# An antibody Fv against a bacterial DUF503 domain-containing protein

Target sequence: MFFTVVEFELGIPGSKTLKDKRKVVLSVITRLKSRYNIAIAEERKDERAERARFYFVTLNSSERELDSTLSKIEDYLSNLPNAVLLSYQRESMLIEEF

Starting Fv, with each chain numbered sequentially: VH: QVQLQQSGADLVRPGASVKLSCTASGFTLDTGTLHWVKQRPEQGLEWIGRILLFNGKAKYAPKFQDKATLTADTSSNTAYLQLSSLTSEDTAVYYCGRNIPFESWGQGTTLTVSS VL: DIVMTQSQKLMSTSVGDRVSITCKASQIIDDELAWYQQKPGQSPKPLIYLASTRNTGVPDRFTGSGSGTDFTLTINNVQSDDLADYFCLQYFQTPLTFGAGTKLELK

Folding the sequences together gives this model.
């Protein structure tokens, strides 16, 4: 069983309020959860309206399928209408006892 | 003004290589994606590939993997499309565009490969 | 590769008419469909993304609809300035692929 944690950050051009930011954050989380088997959360301590940081975890029995999924998520995040991908960091590990 | 300015028309011989440029003005090419698209009258619009500006990683359409190389230089605020082993099939207008499909494209560069 | 099909190559219309241009994807692409306008000698201009969301500065007489595989660009109250080529684009997956285009001309 392969397990991956990803940290990514979005810039949100034109976001002026936390309400603007929450719209983008909710849209991203909802779309990713509907397409991929992931658990995702936003880092809530950052109150800047123009930036959002996320963490997600996923697992797959196939390393090839895991890598394909992570690549597709990166592509999606790179093609957002109202946000720009600023960073995408991943760490994968093999978990034999799961 | 936020614009992508592309290099001027170019005439090259078969077998050569060419490097087309796309320069940002009014903003910095450091985030988002930069795409390249080929247009010919009979074949329409063809996506060549894109480069992620934050890390320089590129993806290509399969038919362009051995033809095209995408790079970006943050110090000159310019992205490049290099085309190798040119043939008459490479005669086209080439567009760059940031964050396709959301933002406007550059004005295009006409490349003519004389046979 | 996802094939995008625009079944009508040429459409003739009159100023003030309502025109519908269709685009069909060879597989489900959810709503990740865009529409472009191109006039001779110009680069393609983005009109619509997410199947139905207008880009900044696009008149509301341009509307997009559809999801899944079948998509429509509707132009209400056609203006002479709307005479151009119209292309669909899917950005659901790489490689990004375009329709062959539909030319809108005056009768």
């Amino acid at each position: 069983m392969f397990f991956t944690v990803v940290e990514f950050e979005l810039g949100i051009p034109g976001s002026k309020t936390l309400k603007d930011k929450r719209k983008v954050v909710l849209s991203v989380i909802t779309r990713l959860k509907s397409r991929y088997n992931i658990a995702i959360a936003e880092e809530r301590k950052d109150e800047r309206a123009e930036r959002a940081r996320f963490y997600f975890v996923t697992l797959n029995s196939s390393e090839r399928e895991l890598d394909s999924t992570l690549s597709k998520i990166e592509d999606y995040l790179s093609n957002l209408p109202n946000a720009v991908l600023l960073s995408y960091q991943r760490e994968s590990m093999l978990i034999e006892e799961f | 003004q936020v614009q992508l300015q592309q290099s001027g028309a170019d005439l090259v011989r078969p077998g050569a290589s060419v490097k087309l440029s796309c320069t940002a003005s009014g903003f910095t090419l450091d985030t988002g994606t930069l795409h390249w698209v080929k247009q010919r009258p009979e074949q329409g619009l063809e996506w060549i590939g894109r480069i992620l500006l934050f890390n320089g990683k590129a993806k290509y359409a399969p038919k362009f993997q051995d033809k095209a190389t995408l790079t970006a230089d943050t110090s000159s605020n310019t992205a490049y499309l290099q085309l190798s082993s040119l043939t008459s099939e490479d005669t086209a207008v080439y567009y760059c565009g940031r964050n396709i499909p959301f933002e406007s494209w550059g004005q295009g560069t006409t490349l003519t490969v004389s046979s | 590769d996802i094939v995008m099909t625009q079944s009508q190559k040429l459409m003739s219309t009159s100023v003030g008419d309502r025109v519908s241009i269709t685009c069909k994807a060879s597989q489900i692409i959810d709503d990740e469909l865009a529409w472009y306008q191109q006039k001779p000698g110009q680069s393609p201009k983005p009109l619509i993304y997410l199947a139905s969301t207008r880009n900044t500065g696009v008149p509301d007489r341009f509307t997009g609809s559809g999801s899944g595989t079948d998509f429509t660009l509707t132009i209400n109250n056609v203006q002479s300035d709307d005479l151009a080529d119209y292309f669909c684009l899917q950005y659901f997956q790489t490689p990004l692929t375009f329709g062959a285009g539909t030319k809108l001309e005056l009768k």

All structures and binding effects described here are predicted by computation, and none is measured in a laboratory.

## CDR-H2 and CDR-L3

The first variant is H:L52V (H: and L: mark the binder's heavy and light chains; target residues have no prefix). The original CDR-H2 leucine rests against E74, on a target helix. Predicted binding strength seems far lower than for the starting design, which stays the reference, or best design so far. The variant has no reliable modelled pose, so its contacts cannot be read. Valine may be too short to fill the leucine's place.

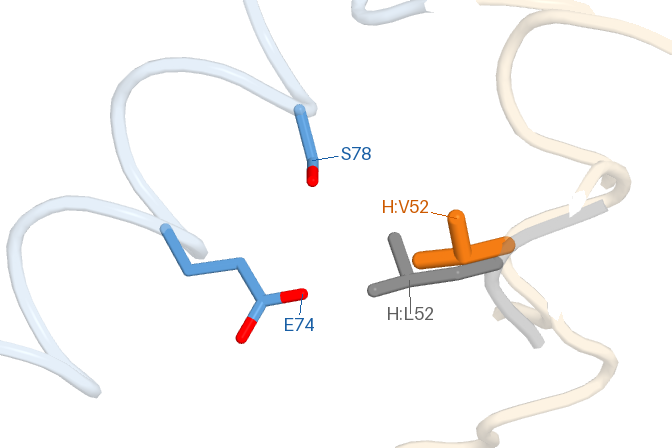
H:L52V beside E74 and S78, with the old side chain gray, the new one orange and target residues blue. Each close-up shows one of several predicted models, with close polar atoms joined by dashes; a bond that most other predictions lack is treated as absent in the text.

H:F54M replaces a CDR-H2 phenylalanine that lies across the target strand at L85, L86 and S87. This variant should, by prediction, bind more tightly, and it becomes the reference. Methionine keeps L85 and S87, while H:T33 gains a hydrogen bond to N79. A flexible hydrophobic chain may fit the strand more easily than a rigid ring.

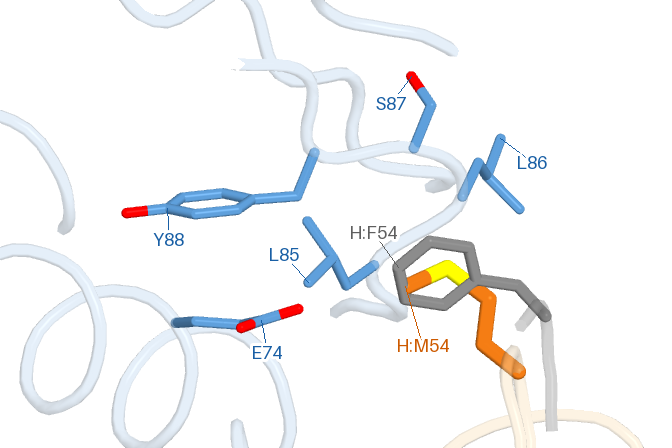
H:F54M with E74 and L85 through Y88.

L:Q93S changes a CDR-L3 glutamine that has no lasting contact with the target. The modelled interface is plausibly as stable as before, and the reference keeps glutamine. Serine makes no lasting contact either, which probably explains the tie.

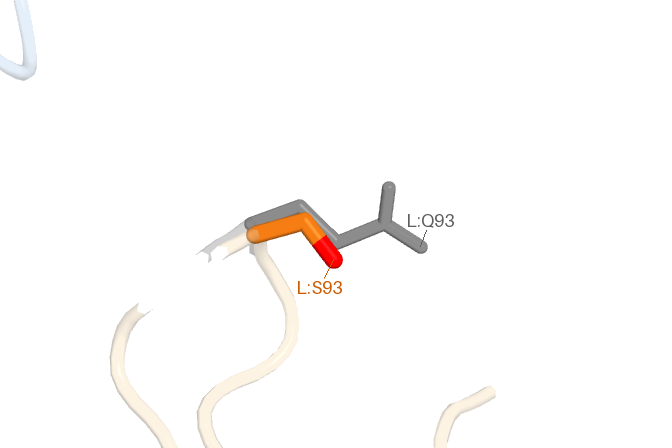
L:Q93S, with no target residue near enough to draw.

## The N79–P81 loop and the arginine pair

The next variant combines H:I100G, L:D30E and L:Y49V. Beforehand, H:I100 in CDR-H3 makes a backbone hydrogen bond to N79, L:D30 in CDR-L1 forms a salt bridge with R35, and framework residue L:Y49 sits against P81. With these mutations in place, the binder is predicted to outperform the reference, and all three carry forward.

Glycine only grazes S78 through P81, the longer glutamate reaches R31 as well as R35, and valine still meets P81. H:P101 now contacts P81, H:T31 shifts from V84 to L86, and H:T33 trades its S78 packing and N79 hydrogen bond for a bond to the S78 backbone. This variant alone cannot apportion the credit.

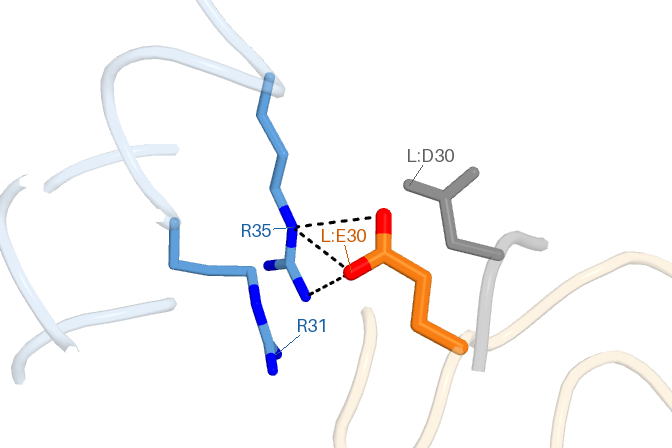
L:D30E with R31 and R35.

H:G100I restores isoleucine in place of the glycine that skims S78 through P81. Computed binding strength seems lower than for the reference, so glycine stays. The backbone bond to N79 returns, and H:T33 and H:H35 also bond to N79. However, H:T33 loses the S78 backbone, H:T31 loses L86, and H:M54 loses a contact it has with Y88 in the reference. This reversal isolates glycine as helpful, perhaps because its small size or flexibility lets neighbouring loops settle against the target.

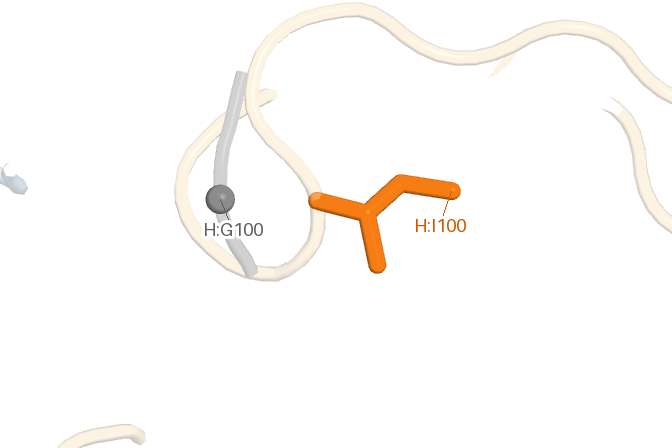
H:G100I, with the old binder overlaid on the new pose and no target residue near enough to draw.

## The helix from S71 to N79

H:L52S puts a small polar residue in place of the leucine lying against E74. This variant should bind far less tightly than the reference in the model, and it is dropped. Serine has no persistent target contact, and H:K59 loses its hydrogen bond to S71, although L:Y91 picks up P81. As with valine, lost hydrophobic reach is a likely cause.

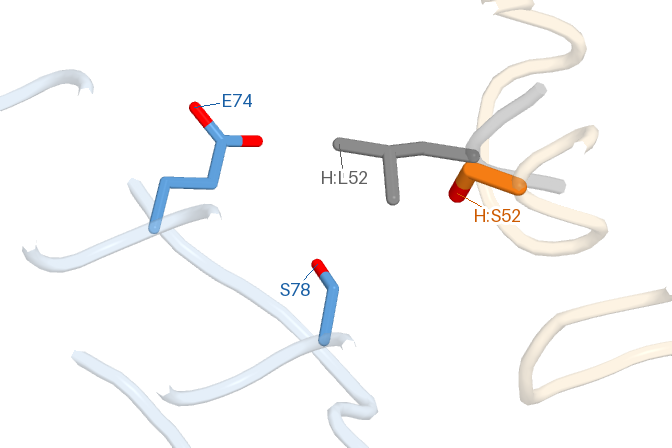
H:L52S with E74 and S78.

H:R50T replaces the CDR-H2 arginine that forms a salt bridge with D75. The predicted interface is plausibly much less stable, so arginine stays. Threonine finds no steady partner, and H:T33 exchanges its bond to the S78 backbone for simple packing. A short, neutral side chain probably leaves the charge of D75 less well compensated.

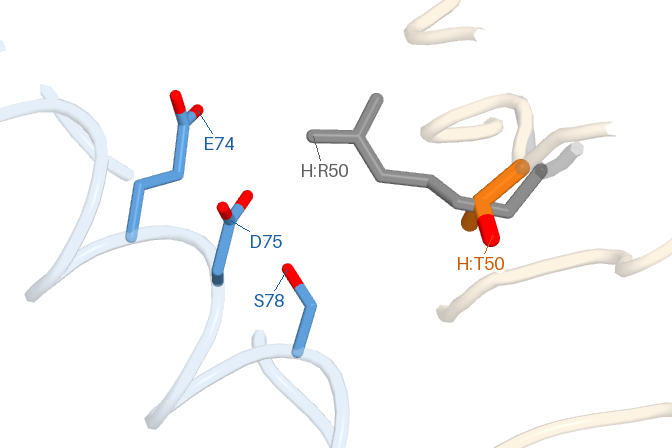
H:R50T with E74, D75 and S78.

H:G100P returns to the glycine that brushes S78 through P81. With proline in place, the binder is expected to underperform the reference by a wide margin, and glycine is retained. Proline leans on N79, but H:P101 leaves P81, H:M54 leaves Y88, and H:T33 loses the S78 backbone. Like isoleucine, proline adds bulk and restricts the backbone, and either could unseat the neighbouring residues.

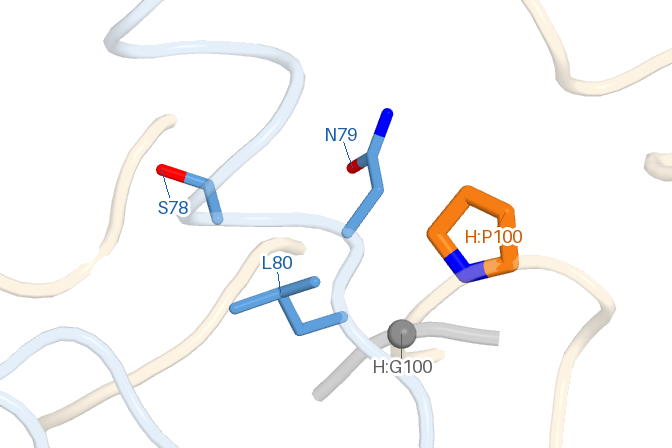
H:G100P with S78, N79 and L80.

H:L52A trims the leucine beside E74 to a methyl group. Predicted binding strength seems far lower than for the reference, which is unchanged. Alanine makes no sustained contact, H:M54 comes away from L85 and S87, and H:T33 loses the S78 backbone. L:Y91 gains a backbone hydrogen bond to N79. Leucine may therefore help seat the surrounding loop as well as cover E74.

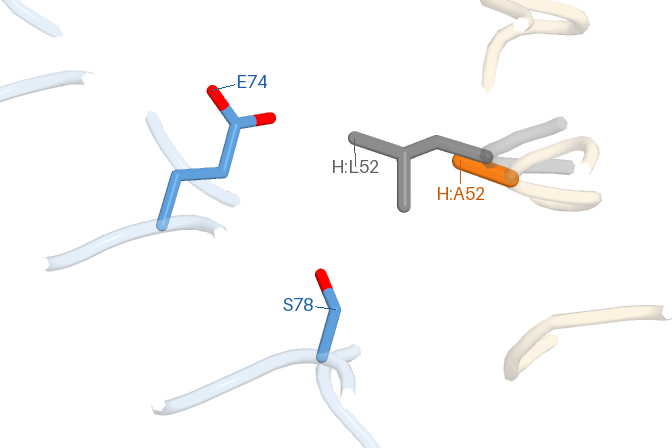
H:L52A with E74 and S78.

H:R50N substitutes a neutral amide for the arginine paired with D75. The variant should, as modelled, bind much less tightly than the reference, and it is not kept. Asparagine only just reaches N79, and L:E30 loses its salt bridge to R31. Together with threonine, this suggests that polarity is not enough, and that D75 calls for length, positive charge or both.

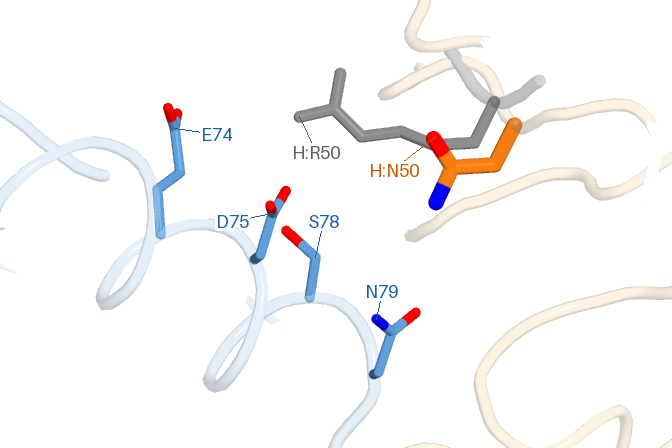
H:R50N with E74, D75, S78 and N79.

## Around P81 and the acidic pair E74 and D75

L:Y91I changes a CDR-L3 tyrosine that lies against N79 in the reference. The computed interface is plausibly far less stable, and tyrosine stays. Isoleucine contacts P81 instead. A broad ring may cover N79 better than a branched aliphatic chain, though this shift alone does not explain so large a loss.

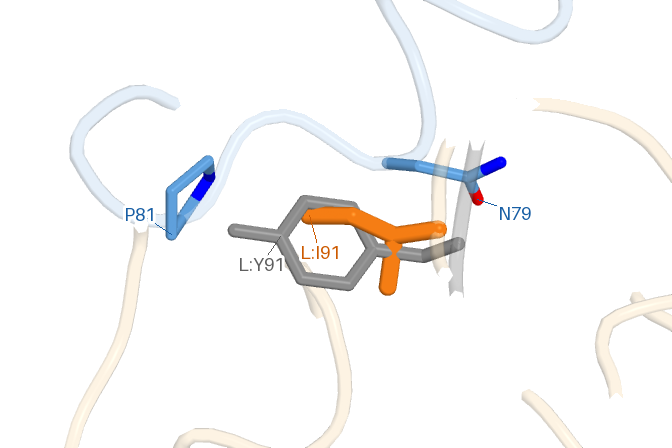
L:Y91I with N79 and P81.

L:L50Y replaces a CDR-L2 leucine that touches P81. With tyrosine in place, the binder is predicted to outperform the reference and takes over that role. The ring spans P81 and R31, and L:Y91 also gains P81, while L:E30 gives up its salt bridge to R31. Aromatic faces pair well with both proline rings and arginine side chains, which may outweigh the lost bridge.

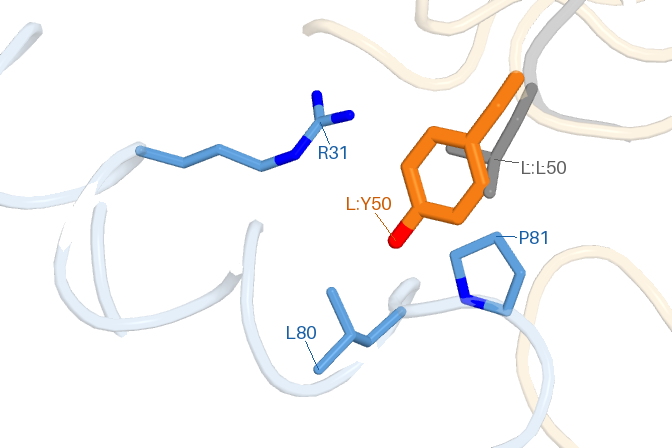
L:L50Y with R31, L80 and P81.

H:L52I swaps the leucine against E74 for its isomer. Modelled binding strength seems lower than for the reference, so leucine stays, though the drop is milder than with the smaller residues. Isoleucine touches E74 and S78, and H:T33 gains packing against S78, but H:M54 loses L85 and H:K59 loses S71. Size apparently matters most here, with branching near the backbone perhaps also disturbing the loop.

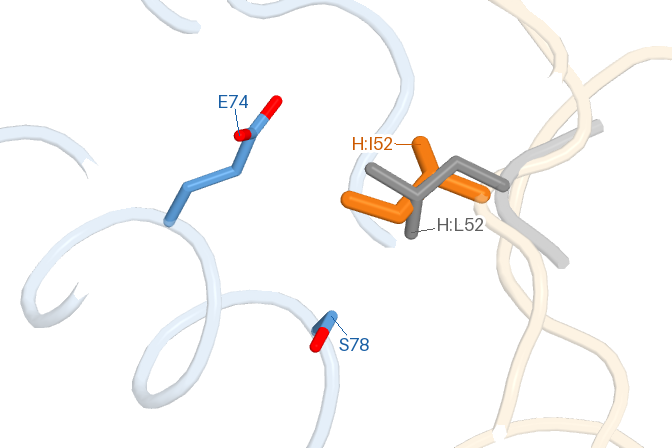
H:L52I with E74 and S78.

L:T94N changes a CDR-L3 threonine that both rests against D75 and hydrogen-bonds to it. This variant should bind more tightly, according to the prediction, and becomes the reference. Asparagine keeps those interactions and adds a hydrogen bond to N79, while L:E32 loses a contact with Y76. The amide's longer reach likely lets it link residues one helical turn apart.

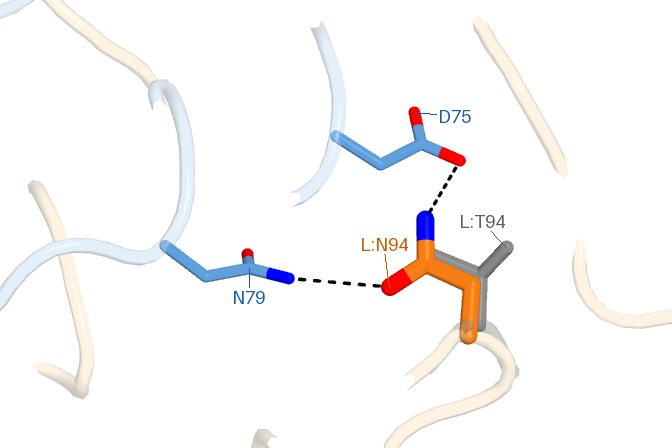
L:T94N with D75 and N79.

H:K57R replaces a CDR-H2 lysine that forms a salt bridge with E74. The predicted interface is plausibly as stable as before, and the reference keeps lysine. Arginine makes the same bridge, so either long cation appears to serve.

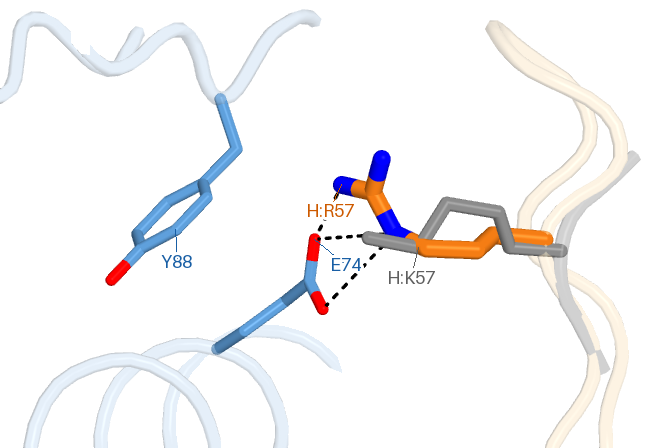
H:K57R with E74 and Y88.

## The whole interface

The best design carries H:F54M, H:I100G, L:D30E, L:Y49V, L:L50Y and L:T94N. It is predicted to bind far better than the starting Fv, and its interface is modelled with confidence.

Final sequence: VH: QVQLQQSGADLVRPGASVKLSCTASGFTLDTGTLHWVKQRPEQGLEWIGRILLMNGKAKYAPKFQDKATLTADTSSNTAYLQLSSLTSEDTAVYYCGRNGPFESWGQGTTLTVSS VL: DIVMTQSQKLMSTSVGDRVSITCKASQIIEDELAWYQQKPGQSPKPLIVYASTRNTGVPDRFTGSGSGTDFTLTINNVQSDDLADYFCLQYFQNPLTFGAGTKLELK

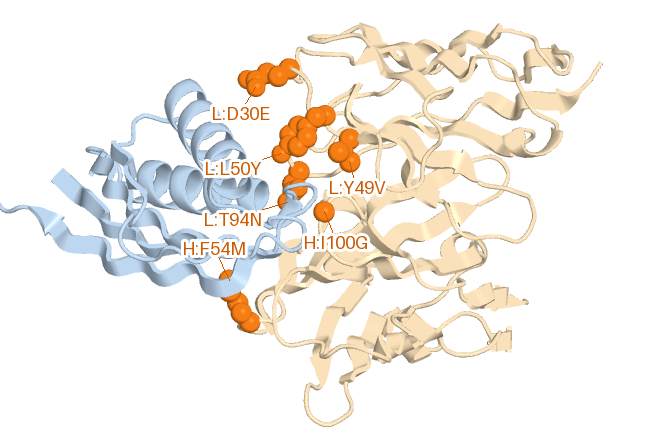
The final complex, with the target pale blue, the binder pale orange and side chains that differ from the start as orange spheres.

On the target's acidic helix, the predictions favor long cations: H:R50 and H:K59 at D75, and lysine or arginine at H:57 for E74. They favor leucine at H:52 against E74, and asparagine at L:94 to link D75 with N79. Along the L85–Y88 strand, methionine is preferred to phenylalanine at H:54.

Around N79 and P81, the predictions favor glycine at H:100 and tyrosines at L:50 and L:91. Acidic residues at L:30 to L:32 complement R31 and R35, although the separate value of L:D30E, like that of L:Y49V, is untested. L:93 makes no steady contact and tolerates serine.

The changes the predictions disfavor are short neutral residues at H:50, smaller or beta-branched residues at H:52, isoleucine or proline at H:100, and isoleucine at L:91.